# Mutating a nanobody against a Vagococcus HicB antitoxin

The starting design was a 116-residue nanobody that set CDR2, CDR3 and part of its framework against a HicB family antitoxin from a Vagococcus type II toxin-antitoxin system.

Target sequence: MLKTYLAVIQEGEEGGYTVYFPDVENAYTEGDTIEETMANAQEVLGVMLAYRIEAKEPFPTQSSMVAIHDSLKPNEFAALIQVDVSQYLRASTVVKKAVTIPDWLIKRAEKEGIDLSGTLVEALKEKLGV

Starting nanobody: EVQLVESGGGLVQAGGSLRLFCAASGFTLSNLLVAWLRQAPGKRREWVALIYRGGRTYYADSVKDRFTISRDNAKNTVSLQMNSLKPEDTAIYFCARFARGEGFLWGQGTQVTVSS

Co-folded model of the target and the binder:
């Protein structure tokens, strides 16, 4: 589940960087080098988006990138930060459930080598919008 | 059994101090991202302070310079020192830890009440 948000990176007078995301509330971080800053920005974005899922809140909408660019101060730089939110979620546990399926359908599926468990997982994901 | 337990909440007068503790059992807090959040009645849950895996800290503007988050690996705890408390700091304070692949684990919360 890849998500991308614009970060504003502020360069400090004595070095170092601070970061905020105009569209992601409370997503602040900092670093001493640009490499550290970009890694921290990705982590805080992932954590804040994972929190939205746990709290059952929608992801923030993105503002106009042009509008954000036009509002940058002289010591600020904009960067697109992409994160795979699935890496920030709880790993799935598998369980066994008994299901009732018409006999003719099961026989046909077995003859064709269809993965029943995989097919069910895919169908549930689609129905749940995940 | 894996859990976080907060302690140290209570009633304090404005200008006073409290120290909250978050103790982990069943796992080690070292090298995890740990946060304190708070929720006042009728308000959304608010992020207060974070401590990153490398020890770098971050604070909400409303508590910056008054609150200090710290980690004690020997005791397997994270604490929040709260100084110069104000009535608007009144809330239930929650400890949470984040681990990649496991998500969030929350404590039950501890009440902090600041009287004027």

Residues are numbered sequentially along each chain, without an antibody numbering scheme. All structures and binding outcomes here were computed, and none was measured.

CDR2 lay along the target's Tyr28–Gly31 strand and reached its acidic Asp32, Glu36 and Glu43. Framework residues Leu37, Trp47 and Trp106 gathered around the target's Tyr51. CDR3 covered the helix bearing Val47 to Glu54, along with the Gln87–Ala91 stretch.

## Y52Q/G54S

Y52Q/G54S in CDR2 gave a much better predicted binder. Tyr52 had rested against the target's Thr29 and hydrogen-bonded to the Tyr28 backbone. Gln52 instead bonded to Thr29, Glu43 and the Asn40 backbone, while Ser54 bonded to Asn40 where glycine had made no steady contact. The binder's Leu33 also gained contact with Val47, and its Arg53 a backbone hydrogen bond to Glu43. The pair apparently suited this polar patch, though neither mutation can be credited alone. This candidate became the parent sequence.

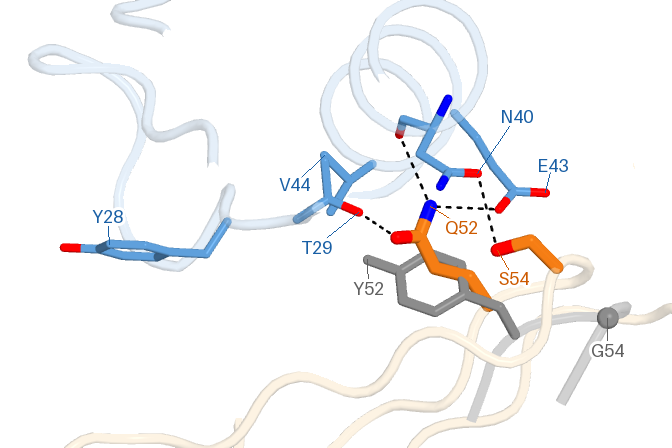
Y52Q/G54S near Thr29, Asn40 and Glu43, with old side chains in gray, new ones in orange and target residues in blue. Throughout, dashed lines are the polar contacts of just the one model drawn; the text counts only contacts that most of the models share.

## F98Q

As far as predicted binding went, F98Q in CDR3 was severely detrimental. Phe98 had sat against the target's Val47, Ala50 and Tyr88, and the variant could not be docked reliably. A polar amide probably fitted this hydrophobic patch poorly.

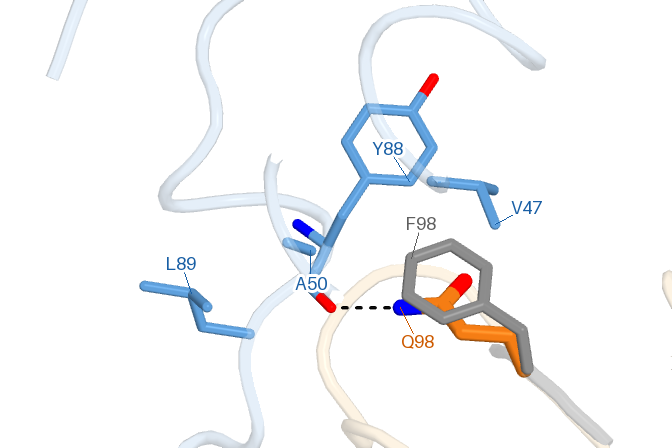
F98Q beside the target's Val47, Ala50 and Tyr88.

## R56N

When R56N was introduced into the parent sequence, predicted binding declined. Arg56 had formed salt bridges with the target's Glu30, Asp32 and Glu36. The shorter, neutral asparagine managed only a hydrogen bond to the Glu30 backbone, suggesting that charge and reach mattered here.

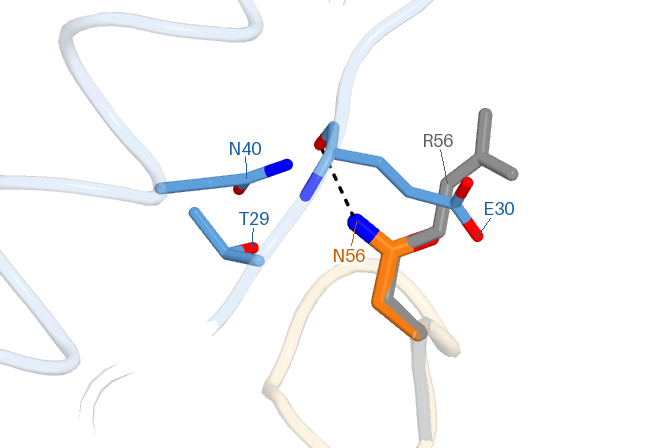
R56N near the target's Thr29, Glu30 and Asn40, with the old binder laid onto the new pose.

## F98W

In the F98W variant, modelled recognition of the target was far poorer than in the parent sequence. Tryptophan kept Val47 and Tyr88 and bonded to the Tyr88 backbone, but lost Ala50. The binder's Gln52 also lost its bonds to Asn40 and Glu43, so the larger ring may have displaced CDR2.

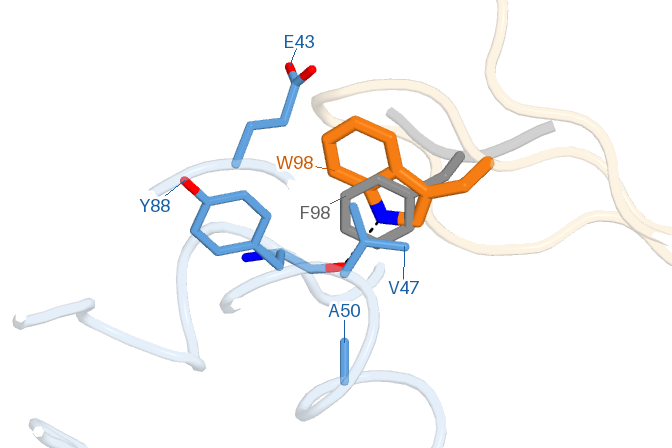
F98W among the target's Glu43, Val47, Ala50 and Tyr88.

## R100I

R100I in CDR3 made a better predicted binder. Arg100 had touched and hydrogen-bonded to the target's Gln87. Isoleucine gave up that bond but nestled against both Gln87 and Tyr88, and nonpolar contact with the ring was probably worth more. The mutation joined the parent sequence.

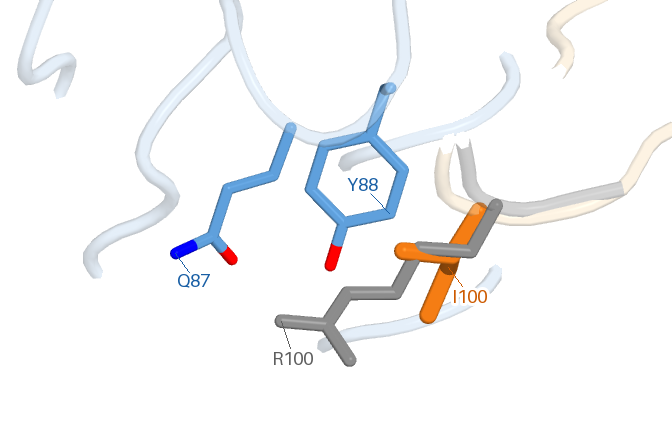
R100I beside the target's Gln87 and Tyr88.

## S54H

For predicted binding, S54H was detrimental. Histidine only grazed the target's Asn40, to which serine had hydrogen-bonded, and neighbouring Arg53 lost its backbone bond to Glu43. The site seemed better suited to a small hydroxyl side chain.

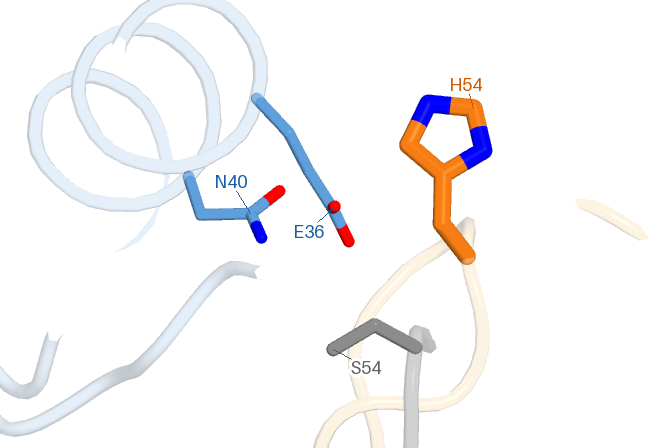
S54H near the target's Glu36 and Asn40.

## R53P/F104I

With R53P/F104I in the parent sequence, computed binding weakened. Pro53 still touched the target's Glu43 but lost the backbone hydrogen bond, consistent with proline having no amide hydrogen. Phe104 had spanned Val47, Ala50, Tyr51 and Glu54, its backbone bonded to Arg90, whereas Ile104 kept only Tyr51 and Glu54. The binder's Arg56 also lost its bridge to Glu30. Either mutation could have contributed.

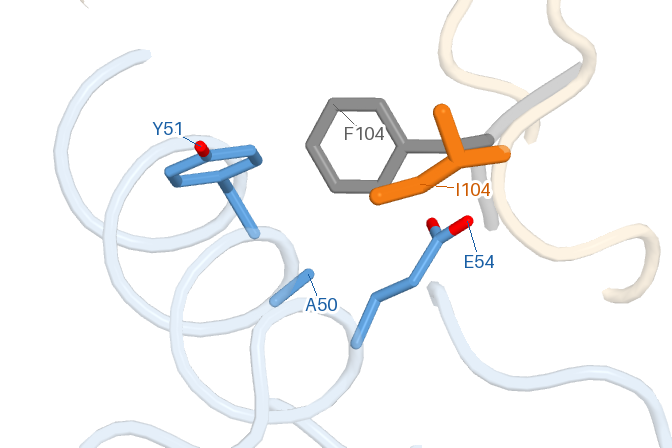
F104I near the target's Ala50, Tyr51 and Glu54, with the old binder laid onto the new pose.

## L33D/G101S

The L33D/G101S variant was predicted to recognize the target far less well, and no dependable complex emerged. Leu33 in CDR1 had leaned on the target's Glu43 and Val47, an unpromising place for another negative charge. Gly101 in CDR3 had bonded backbone to backbone with Gln87 and Ala91. The two effects could not be separated.

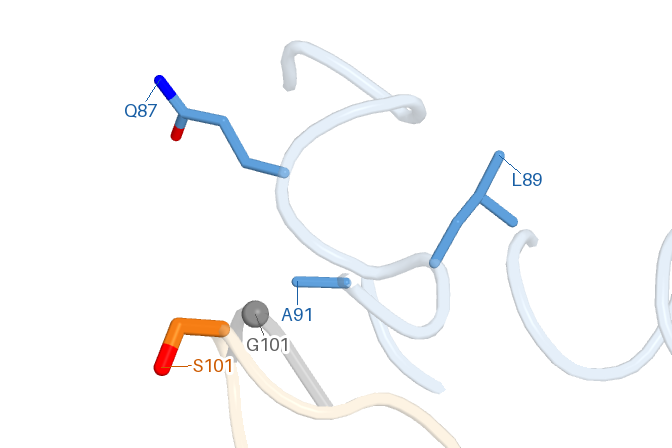
G101S near the target's Gln87, Leu89 and Ala91, with the variant laid onto the earlier design's pose.

## F98L/G103K

F98L/G103K was a much worse predicted binder, with no reliable placement on the target. It changed the side chain facing Val47, Ala50 and Tyr88, and put lysine where Gly103 had skimmed the target's Tyr88–Arg90. Crowding or repulsion near Arg90 was conceivable, but leucine may also have fitted poorly.

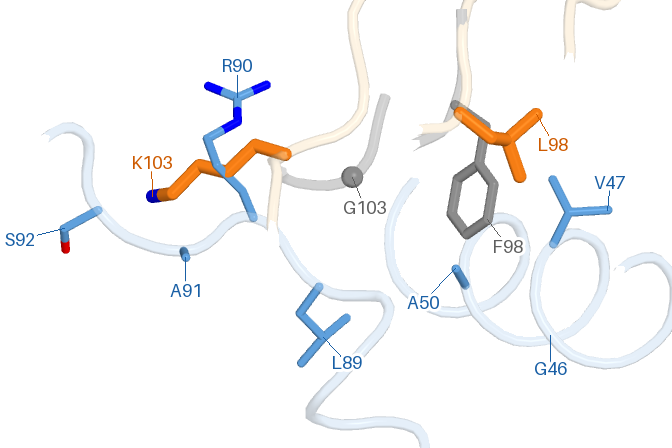
F98L/G103K near the target's Val47, Ala50 and Leu89–Ser92, with the variant laid onto the earlier design's pose.

## G101M/F104I

In terms of predicted binding, G101M/F104I was roughly neutral. Met101 preserved the backbone bonds to the target's Gln87 and Ala91 and added side-chain contact with both, so glycine was not required there. Ile104 retained only Glu54, while the binder's Arg53 gained a salt bridge to Glu43. Gains may have offset losses, and the parent sequence stayed unchanged.

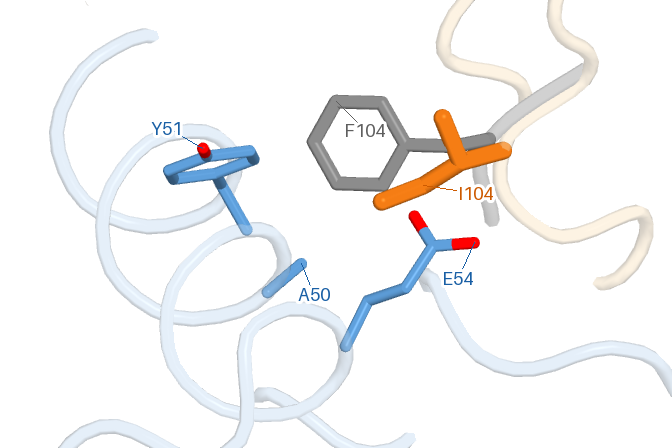
F104I beside the target's Ala50, Tyr51 and Glu54, with the old binder laid onto the new pose.

## F104N

When F104N was introduced, predicted binding fell sharply and the binder's position became uncertain. A small polar side chain presumably could not cover the target's Val47, Ala50 and Tyr51 as phenylalanine had.

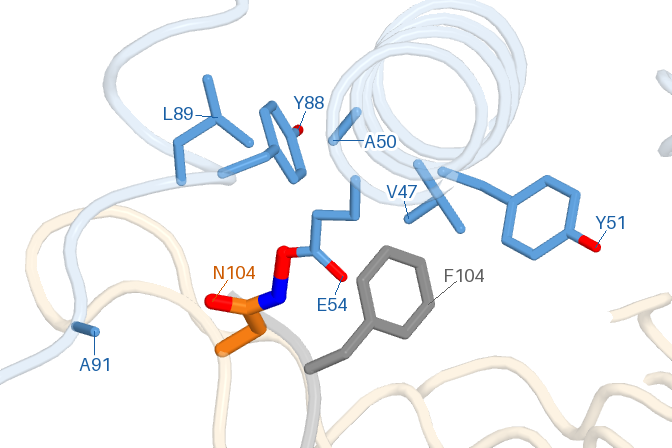
F104N near the target's Val47, Ala50, Tyr51 and Glu54.

## R56H/G103Q

In the R56H/G103Q variant, computed recognition was far poorer. His56 touched the target's Glu30 but made none of arginine's salt bridges, and Gln103 picked up Ala91. The binder's Arg53 traded its backbone bond to Glu43 for a salt bridge, and its Tyr58 lost a hydrogen bond to Asn26. The missing charge echoed R56N, although G103Q may have added to the damage.

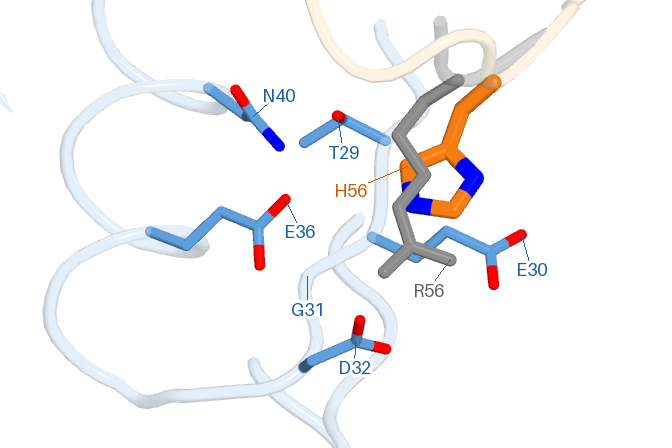
R56H near the target's Glu30, Asp32 and Glu36.

## Q52R/Y58M

Q52R/Y58M yielded a far worse predicted binder, for which no trustworthy arrangement was found. It replaced both the glutamine bonded to the target's Thr29, Asn40 and Glu43 and the tyrosine lying against Asn26 and Tyr28. Arginine may have been too long for that polar network, but it was not tested alone.

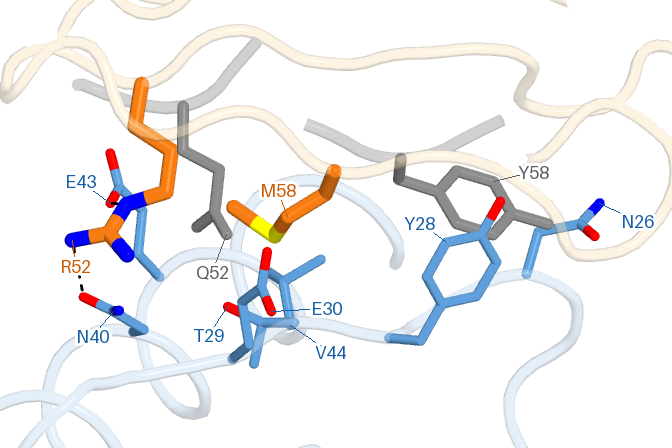
Q52R/Y58M near the target's Asn26, Tyr28, Thr29, Asn40 and Glu43.

## Y58F

As for predicted binding, Y58F was about neutral. The ring stayed against the target's Asn26 and Tyr28, and the lost hydrogen bond to Asn26 appeared dispensable. The parent sequence kept tyrosine.

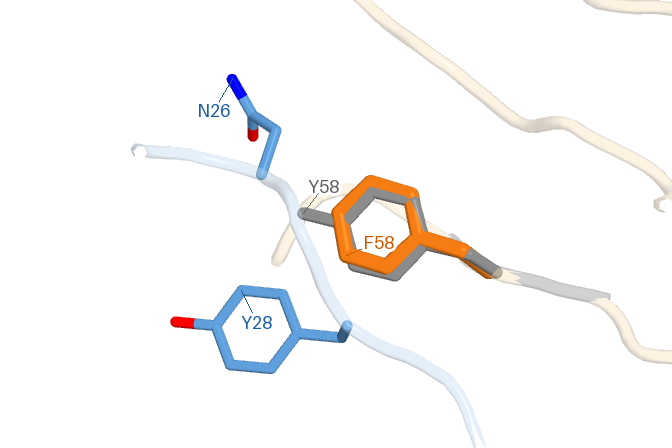
Y58F beside the target's Asn26 and Tyr28.

## Y58F/E102M

When Y58F/E102M was introduced, modelled binding declined. Phe58 behaved as before, which pointed to E102M in CDR3. Yet glutamate and methionine both merely brushed the target's Leu89–Ala91, so the contacts did not explain the drop.

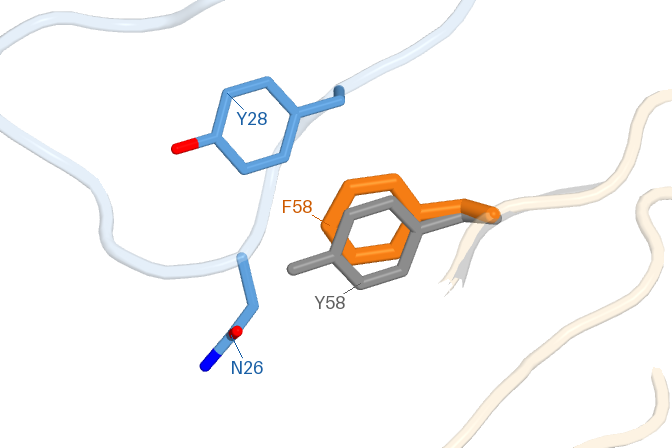
Y58F against the target's Asn26 and Tyr28.

## Y58P/F98I

In the Y58P/F98I variant, predicted recognition improved over the parent sequence. Pro58 kept the target's Tyr28 but released Asn26, and Ile98 kept only Tyr88. Elsewhere, the binder's Leu33 reached Tyr88, Trp47 reached Val47 and Arg53 formed a salt bridge with Glu43, although Phe104 lost Val47. The smaller side chains may have let the surfaces settle together differently, but neither was tested alone. Both were carried forward.

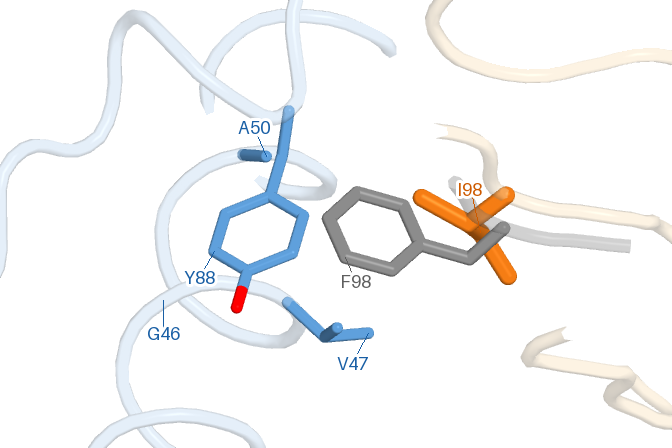
F98I near the target's Val47, Ala50 and Tyr88.

## L50I

L50I in CDR2 left predicted binding essentially unchanged. Leucine had glanced off the target's Val44, and isoleucine lightly touched Met48 as well. The backbones of binder residues Tyr59 and Ala60 gained bonds to Tyr28 as Asp61 lost its own, and Ile98 gained Val47 as Leu33 lost Tyr88. These exchanges seemed to balance, and leucine stayed.

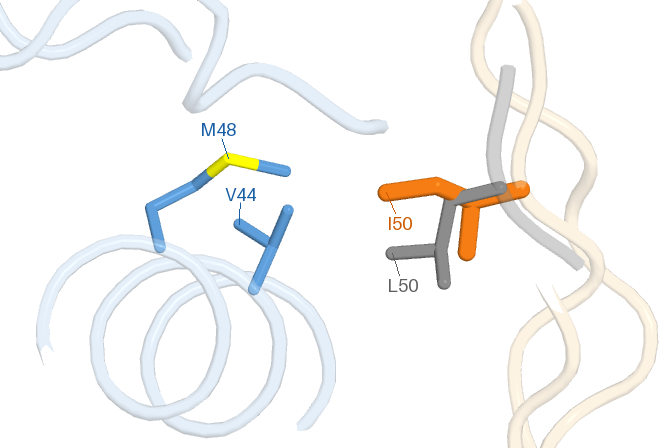
L50I near the target's Val44 and Met48.

## The final design

The best design overall carried Y52Q/G54S/Y58P/F98I/R100I. It was predicted to bind far better than the starting nanobody, with a confidently modelled interface.

Final nanobody: EVQLVESGGGLVQAGGSLRLFCAASGFTLSNLLVAWLRQAPGKRREWVALIQRSGRTPYADSVKDRFTISRDNAKNTVSLQMNSLKPEDTAIYFCARIAIGEGFLWGQGTQVTVSS

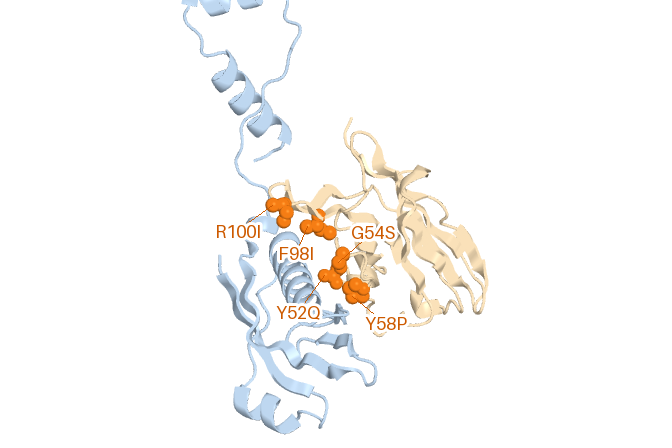
The whole final complex, with the target in pale blue, the binder in pale orange and side chains that differ from the start as orange spheres.

## What this target wants from a binder

In CDR2, the predictions favored polar residues matched to their partners: Gln52 and a small Ser54 against the target's Thr29, Asn40 and Glu43, and a long, positive Arg56 against Glu30, Asp32 and Glu36. The binder's Arg53 engaged Glu43 through both backbone and side chain. Position 58 did not need its hydroxyl, and accepted proline alongside F98I.

Around the target's Val47, Ala50, Tyr51 and Tyr88, they favored hydrophobic cover from Leu33, Ile98, Ile100 and Phe104, supported by the unmutated framework residues Leu37, Trp47 and Trp106. Position 101 contributed backbone bonds to Gln87 and Ala91. Shape seemed to matter at 98, where phenylalanine or isoleucine appeared in the leading designs and tryptophan fared badly.

The predictions argued against polar amides at 98 or 104, histidine at 54, loss of arginine at 56 and probably methionine at 102. Asp33, Arg52, Pro53 and larger residues at 103 also call for caution, though each appeared only in a paired mutation.